The target is the oxoglutarate dehydrogenase inhibitor from Tetrasphaera australiensis.

Target sequence: MAPADRPWLEIDGDRYPLIGPTTVLGRDTGASIILDDANISRRHCEIRVTADGPHLVARIKDLGSTNGTWVNGGRADSLLLKTGDRITIGQTALIFHAGRR

Starting nanobody binder, numbered sequentially rather than by an antibody scheme: EVQLVESGGGLVQPGGSLRLSCAASGVTSSFKLAGWFRQAPGKGREFVATHKTVGGGVRTNYADSVKGRFTISRDNAGNSVYLQMNSLRAEDTAVYYCLFSKLSGVITQGGYSYWGQGTQVTVSS

Folding the sequences together gives this model.
């Protein structure tokens, strides 16, 4: 199944598929995934999914957020994601998955 | 299909109160998150209050601008959500939208989240 094979984010035990090439995370409707965290910027960060041969790869980029985008405890401006990477924006923790069957 | 019906908006003086209601019909599965967003003229639709089930418990979140004045609640079946708005101010004037999501947040595609059509709240002296 194509949607089950794409990258996704685990947030509070739920699976959020990364639909389309660019997914914006934020706290208002300018974002593709909207989270109820007041410490997240309106457009906080984006995850861009691209093809690398038979695999999809994902890059996270901070969009000038007030509180930063943190990956595995380190502040990130732009970073290639791997399965298991823990992303923190505001007070919300997300786990990236590269799309395994 | 899921349909959301909002009610309770209207015109009110500063310092007054309103109670918004939103009922979901056509529901075949439970929603983890229910909430309210609002849109003032010329601005984006922004978070006001949410009520969600996480880890077997209930968690509520509020925008800083409404903390202490607004209270979100939900019926036991989870198909209706309410917003009690007290001590209303002119800056609370907006169209208020209810939201239900199958997830602990909102995803704008894929049939996970549902928005109401909006109810106008106007606070003016």
């Amino acid at each position: 199944m194509a949607p089950a094979d794409r990258p996704w984010l685990e947030i509070d035990g739920d699976r959020y598929p990364l639909i389309g090439p660019t997914t914006v995370l934020g706290r208002d409707t300018g974002a593709s995934i909207i989270l109820d965290d007041a410490n997240i910027s309106r457009r906080h960060c984006e995850i861009r999914v691209t093809a690398d041969g038979p695999h999809l790869v994902a890059r996270i980029k901070d969009l000038g957020s007030t509180n930063g985008t943190w990956v595995n405890g380190g502040r990130a401006d732009s970073l290639l994601l791997k399965t298991g990477d823990r992303i923190t924006i505001g007070q919300t923790a997300l786990i990236f998955h590269a799309g395994r069957r | 299909e899921v349909q959301l019906v909002e009610s309770g908006g209207g015109l009110v003086q500063p310092g007054g109160s309103l109670r918004l209601s939103c009922a979901a019909s056509g529901v075949t599965s439970s929603f983890k998150l229910a909430g309210w967003f609002r849109q003032a003229p010329g601005k984006g639709r922004e978070f006001v209050a949410t009520h969600k089930t996480v880890g077997g418990g209930v968690r509520t979140n509020y925008a800083d601008s409404v903390k202490g004045r607004f209270t979100i609640s939900r019926d036991n079946a989870g198909n209706s959500v309410y917003l009690q708005m007290n001590s209303l101010r002119a800056e609370d004037t907006a169209v208020y939208y209810c939201l239900f999501s199958k997830l602990s947040g909102v995803i704008t595609q894929g049939g996970y989240s549902y928005w109401g059509q909006g109810t106008q709240v106007t606070v003016s002296s």

The structures and binding effects described here may be plausible, but all are computed and none is measured.

## Design 1: Gly105→Asp

Gly105, in the binder's CDR3 loop, hydrogen-bonds through its backbone to target Tyr16. The mutation is predicted to destabilize the complex.

Asp105 keeps that bond and adds contacts with target Tyr16 and Leu35, but it lies near the target's Asp12 and Asp36. Repulsion between like charges probably outweighs the gains. The starting nanobody remains the parent sequence, which is replaced only when a design improves on it.

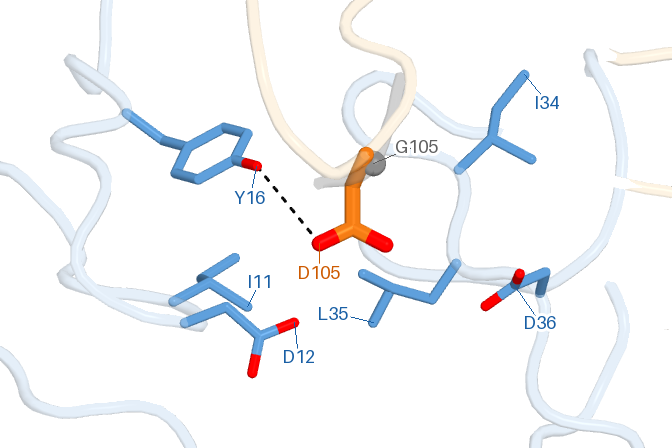
Gly105→Asp, with the old side chain in gray, the new one in orange and target residues, including Asp12, Tyr16 and Asp36, in blue. In every panel, a dashed line is a polar contact in that particular model; the description keeps to bonds found in a majority of the models.

## Design 2: Ile107→Phe

Ile107 in CDR3 only grazes target Tyr16, Pro17, Ile19, Ser32 and Ile33. With phenylalanine here, computed binding goes down sharply.

No reliable arrangement of the complex emerges, so the new contacts are unknown. One possibility is that the rigid ring is too large for the space between these target residues.

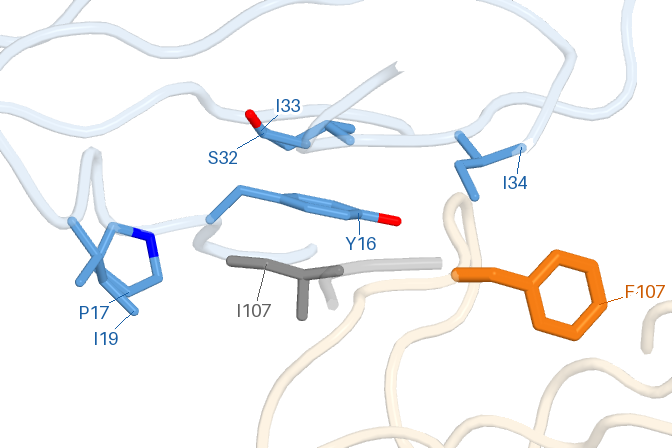
Ile107→Phe superimposed on the parent's pose, among target Tyr16, Pro17, Ile19 and Ile33.

## Design 3: Val106→Trp

Val106 in CDR3 rests against target Ile34, and their backbones are hydrogen-bonded. Tryptophan is computed to be unfavorable.

Trp106 preserves both interactions, but in the binder's framework Arg45 loses its backbone bond to target Thr29, and Asn61 no longer packs against target Asp36. The bulky ring may push the framework slightly out of place.

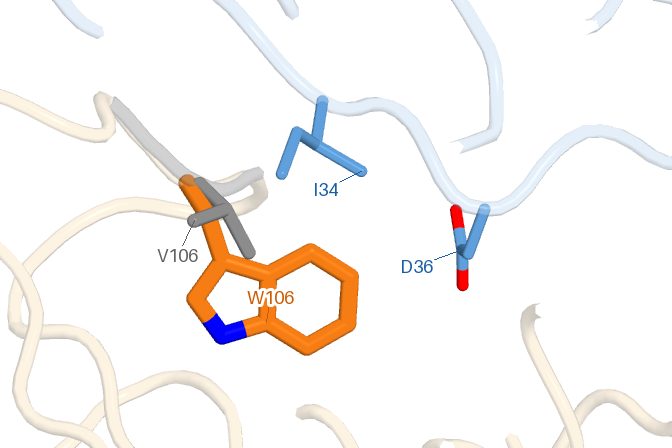
Val106→Trp beside target Ile34 and Asp36.

## Design 4: Leu103→Gly

The CDR3 residue Leu103 lies against target Asp14 and Tyr16. Removing its side chain is predicted to impair binding.

Gly103 hardly reaches either residue, and the salt bridge from binder Lys52 to target Asp12 also disappears. Lost packing is the likely cause, perhaps compounded by the flexibility that glycine gives a loop.

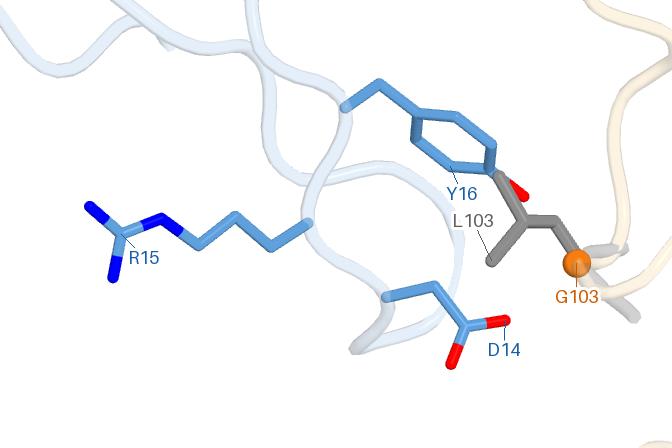
Leu103→Gly facing target Asp14, Arg15 and Tyr16.

## Design 5: Val106→Tyr

Tyrosine replaces the binder valine that meets target Ile34 through both packing and a backbone bond. Computed binding goes down.

The Ile34 contacts survive, but hydrogen bonds are lost from binder Arg45 to target Thr29 and from the binder's Thr108 side chain to target Ser32. Together with the tryptophan result, this suggests that a large ring here disturbs other contacts without finding a new partner.

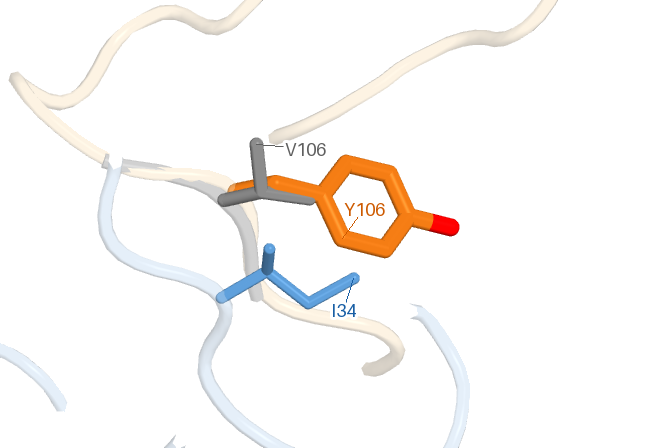
Val106→Tyr next to target Ile34.

## Design 6: Tyr112→Asp

Tyr112, late in CDR3, leans on target Pro17. The mutation leaves predicted binding essentially unchanged, and the parent sequence is kept.

Asp112 has no lasting contact with the target. Meanwhile, binder Ile107 settles against target Tyr16, and binder Thr108 bonds to the backbone of target Ala31. Either these gains offset the loss or the tyrosine contributes little.

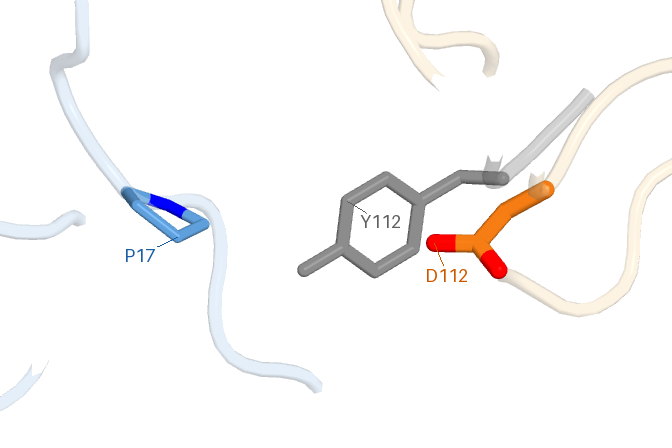
Tyr112→Asp shown with target Pro17.

## Design 7: Lys52→Gln

Lys52, in the binder's CDR2, forms salt bridges with target Asp12 and Asp36 and also packs against the latter. Glutamine is predicted to destabilize the complex severely.

The binder can no longer be placed on the target with confidence. Glutamine can hydrogen-bond but carries no charge, so the result suggests that this acidic patch needs a positive partner.

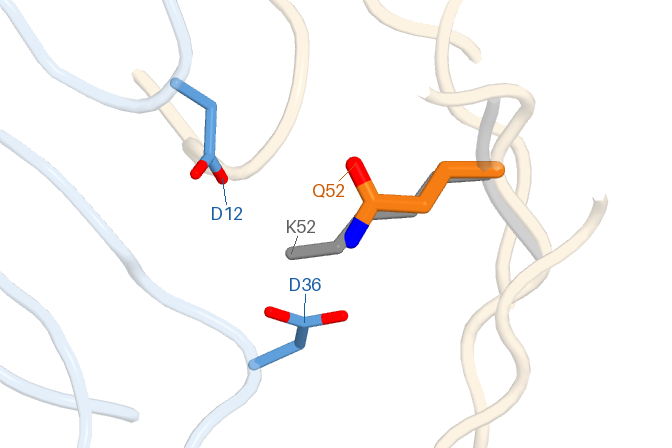
Lys52→Gln overlaid on the parent's pose, with target Asp12 and Asp36.

## Design 8: Lys52→Pro

The same binder lysine, bridging target Asp12 and Asp36, now becomes proline. This mutation is computed to be unfavorable.

Pro52 makes no persistent target contact, and binder Arg59 loses its own salt bridge to target Asp12. The missing positive charge again seems responsible, although the contacts do not explain why proline costs less than glutamine.

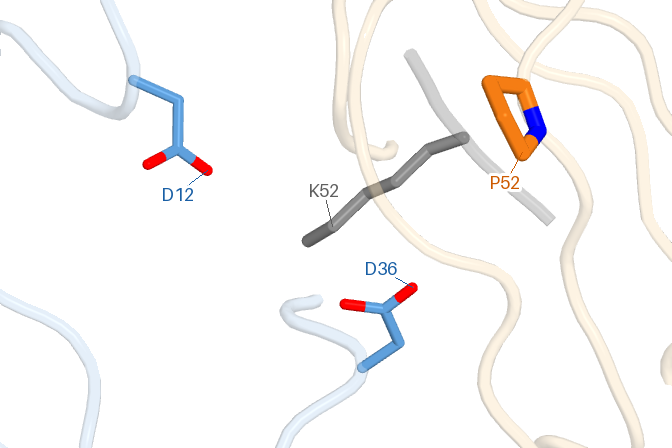
Lys52→Pro shown with target Asp12 and Asp36.

## Design 9: Ser104→Glu

Ser104 in CDR3 hydrogen-bonds to target Asp14 and Tyr16 through its backbone, and to Tyr16 through its hydroxyl as well. Computed binding falls steeply with glutamate.

The modelled complex is too uncertain to reveal new contacts. A likely explanation is that the carboxylate is repelled by target Asp12 and Asp14, much as proposed for aspartate at binder position 105.

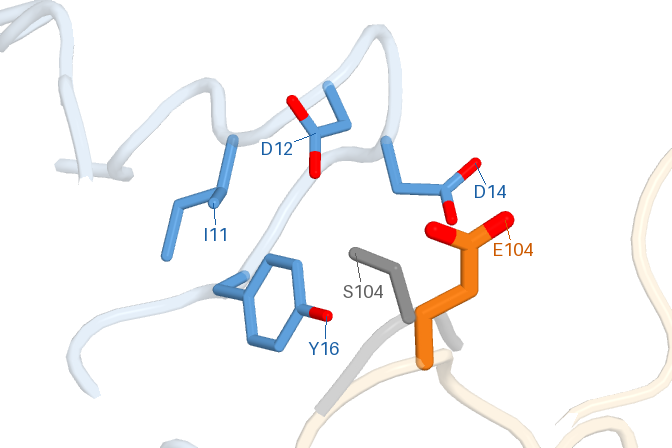
Ser104→Glu with target Ile11, Asp12, Asp14 and Tyr16.

## Design 10: Gln109→Tyr

Gln109 in CDR3 sits against target Ile19. Tyrosine is predicted to stabilize the complex, and this design becomes the parent sequence.

Tyr109 retains the Ile19 contact, reaches target Ser32 and hydrogen-bonds to the backbone of target Pro17. Binder Ile107 also gains packing with target Tyr16. Tyrosine probably suits this site because it combines a broad packing surface with a hydroxyl for the exposed backbone.

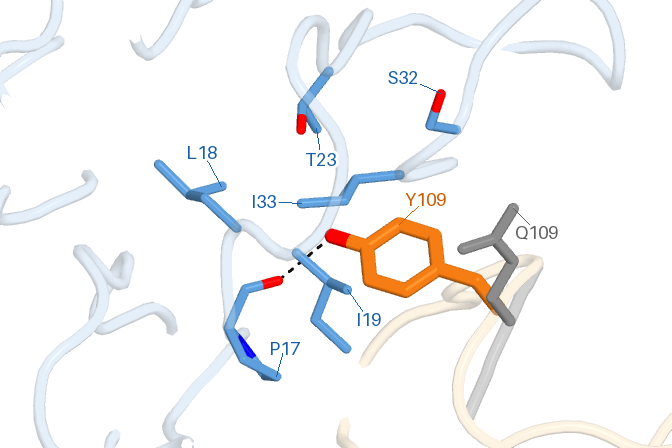
Gln109→Tyr among target Pro17, Ile19, Thr23 and Ser32.

## Design 11: Tyr109→Leu

Leucine replaces the binder's new tyrosine, which touches target Ile19 and Ser32 and bonds to the Pro17 backbone. The change is predicted to impair binding, so Tyr109 stays.

Leu109 holds on to Ile19 alone, and binder Ile107 and Thr108 lose packing with target Tyr16 and Ile34, respectively. Hydrophobicity by itself appears insufficient without the ring's reach and its hydroxyl.

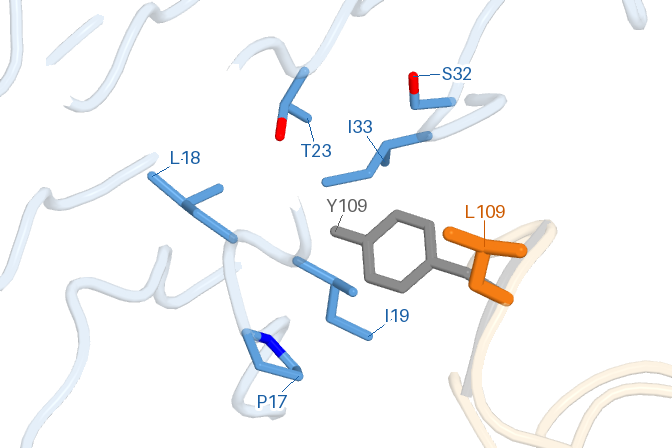
Tyr109→Leu with target Pro17, Ile19 and Ser32.

## Design 12: Ile107→Leu

In the current parent sequence, Ile107 contacts target Tyr16. With its isomer leucine, computed binding goes up, and the mutation is carried forward.

Leu107 nestles against target Tyr16, Pro17 and Ile33, though binder Asn61 and Tyr109 each give up some packing. Moving the branch point one carbon farther from the backbone seems to fill this hydrophobic patch better, without the bulk of phenylalanine.

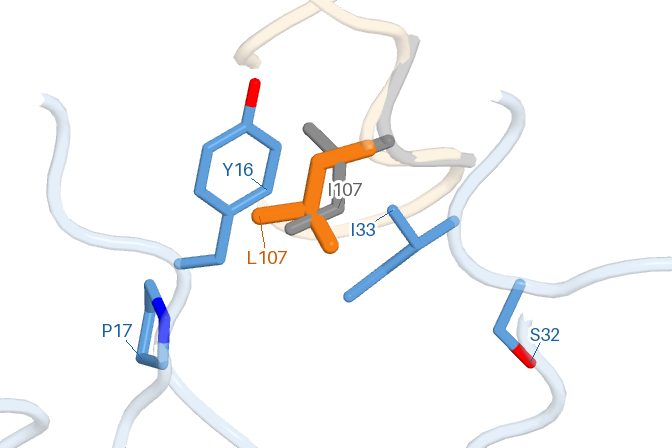
Ile107→Leu among target Tyr16, Pro17, Ser32 and Ile33.

## Design 13: Ser104→His

Binder Ser104 now hydrogen-bonds to target Asp14 through both backbone and side chain. Histidine is computed to be favorable and joins Leu107 and Tyr109 in the parent sequence.

His104 keeps those bonds and packs against target Asp12 and Asp14. Elsewhere, binder Asn61 gains a hydrogen bond to target Asp36, while binder Lys32 loses packing with target Asp14. The polar ring plausibly helps by adding contact surface without glutamate's negative charge.

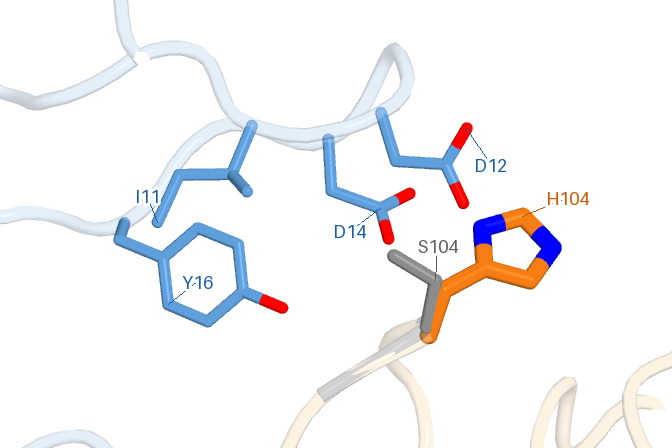
Ser104→His beside target Asp12, Asp14 and Tyr16.

## Design 14: Arg59→Tyr

Arg59 in CDR2 forms a salt bridge with target Asp12. Exchanging it for tyrosine is predicted to destabilize the complex.

Tyr59 finds no stable partner on the target. A new backbone bond from binder Phe47 to target Asp28 apparently cannot make up for the lost charge pair.

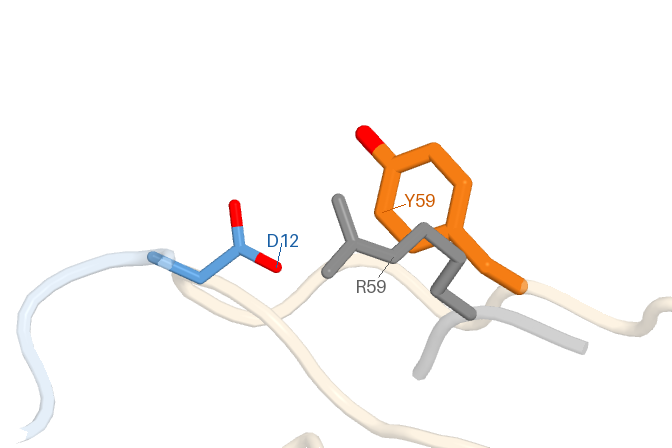
Arg59→Tyr shown with target Asp12.

## Design 15: Thr50→Lys

Thr50 in CDR2 packs against target Asp36 and hydrogen-bonds to it. Lysine is computed to be strongly unfavorable.

Lys50 does form a salt bridge with Asp36, but binder Lys52 loses its bridge to that residue. Binder Asn61 and Arg45 also lose their bonds to the target backbone at Asp36 and Thr29, respectively. The long side chain probably displaces an established network, so a complementary charge is not enough.

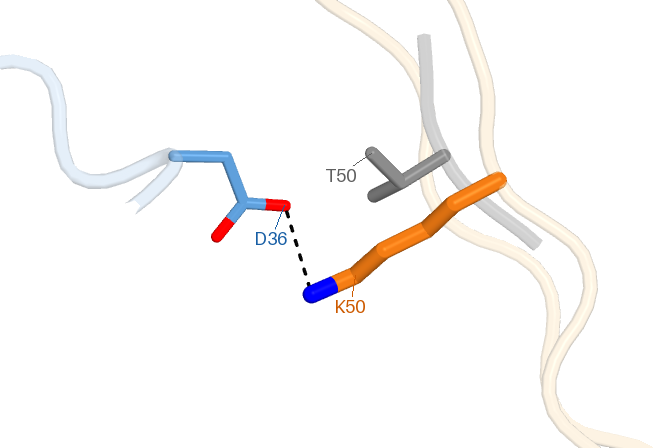
Thr50→Lys next to target Asp36.

## Design 16: Leu103→Tyr

Binder Leu103, still resting on target Asp14 and Tyr16, becomes tyrosine. Computed binding goes down.

Tyr103 keeps both contacts and adds packing and a hydrogen bond at target Arg15, the bond going to its backbone. However, binder Leu107 loses contact with target Pro17 and Ile33. The ring may shift CDR3, trading valuable hydrophobic packing for a smaller local gain.

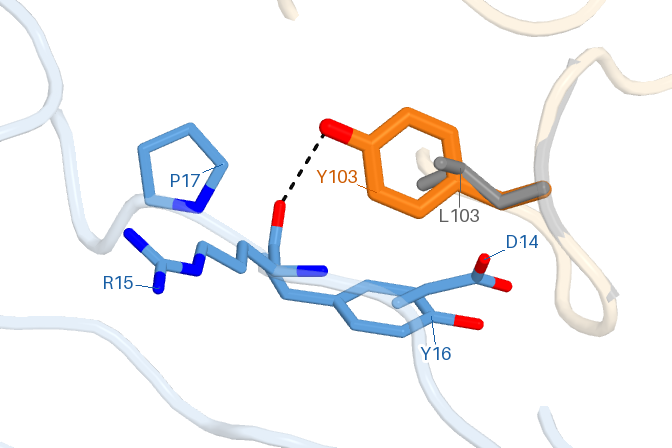
Leu103→Tyr along target Asp14, Arg15, Tyr16 and Pro17.

## Design 17: Leu103→Phe

Phenylalanine takes the place of the same binder leucine over target Asp14 and Tyr16. It is predicted to impair binding.

Phe103 also reaches target Arg15, and binder Leu107 again loses its packing with target Pro17 and Ile33. Because both aromatic residues share this pattern, the ring is a likelier cause than tyrosine's hydroxyl. With glycine also unfavorable, the position seems to prefer an intermediate size.

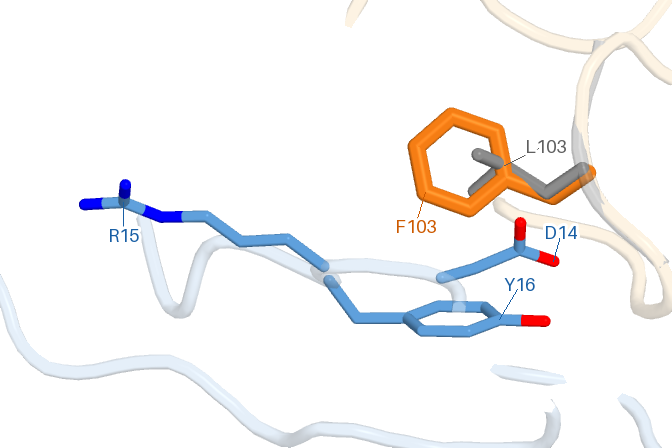
Leu103→Phe facing target Asp14, Arg15 and Tyr16.

## Design 18: Leu107→Gly

This mutation removes the binder side chain that lies against target Tyr16, Pro17 and Ile33. A large drop in computed binding follows.

Gly107 merely brushes target Tyr16 and Ser32. In addition, binder Thr108 loses packing with target Ile34, and binder Tyr109 loses its bond to target Pro17. Leucine therefore appears both to fill the patch and to hold its neighbors in position.

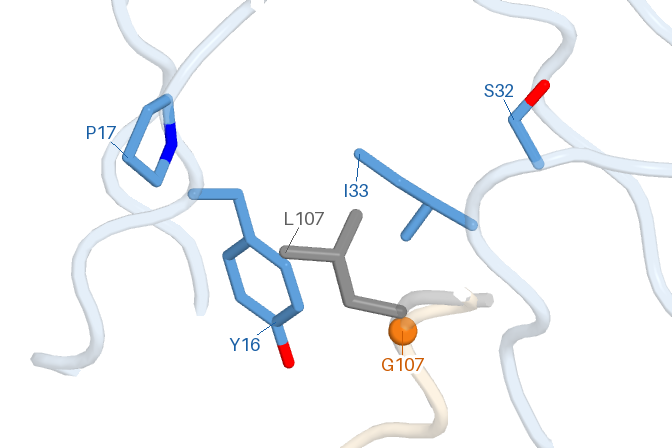
Leu107→Gly with target Tyr16, Pro17, Ser32 and Ile33.

## The final sequence and the target's preferences

The best overall is design 13, which carries Ser104→His/Ile107→Leu/Gln109→Tyr. Its interface is modelled with confidence, and its computed binding is far better than that of the starting nanobody.

Final sequence: EVQLVESGGGLVQPGGSLRLSCAASGVTSSFKLAGWFRQAPGKGREFVATHKTVGGGVRTNYADSVKGRFTISRDNAGNSVYLQMNSLRAEDTAVYYCLFSKLHGVLTYGGYSYWGQGTQVTVSS

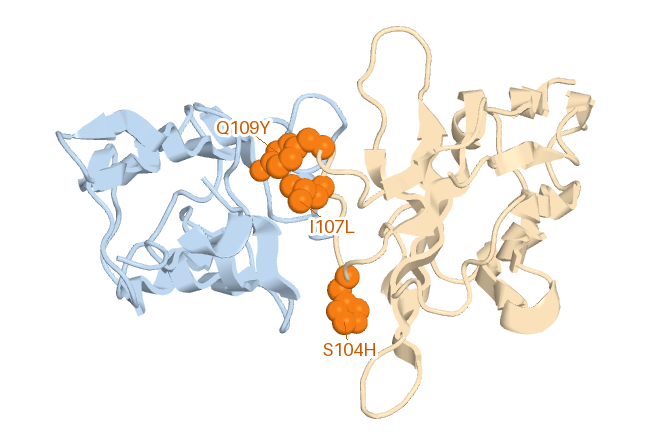
The whole final complex, with the target in pale blue, the binder in pale orange and the mutated side chains His104, Leu107 and Tyr109 as orange spheres.

The predictions favor a CDR3 that hydrogen-bonds through its backbone to target Asp14, Tyr16, Ser32 and Ile34, with side chains closely matched in size to the surface. Medium-sized aliphatic residues do best at binder positions 103, 106 and 107: leucine, valine and leucine, respectively. Rings are favored where they add both packing and hydrogen bonding without much apparent disruption, as with histidine at 104 and tyrosine at 109. Position 112 seems more tolerant, though only aspartate is tried there.

Opposite target Asp12 and Asp36, the predictions favor keeping the binder's positive Lys52 and Arg59, together with the small, polar Thr50. They disfavor acidic residues at binder positions 104 and 105, an extra lysine at 50, aromatic rings at 103, 106 and 107, and glycine in place of either leucine.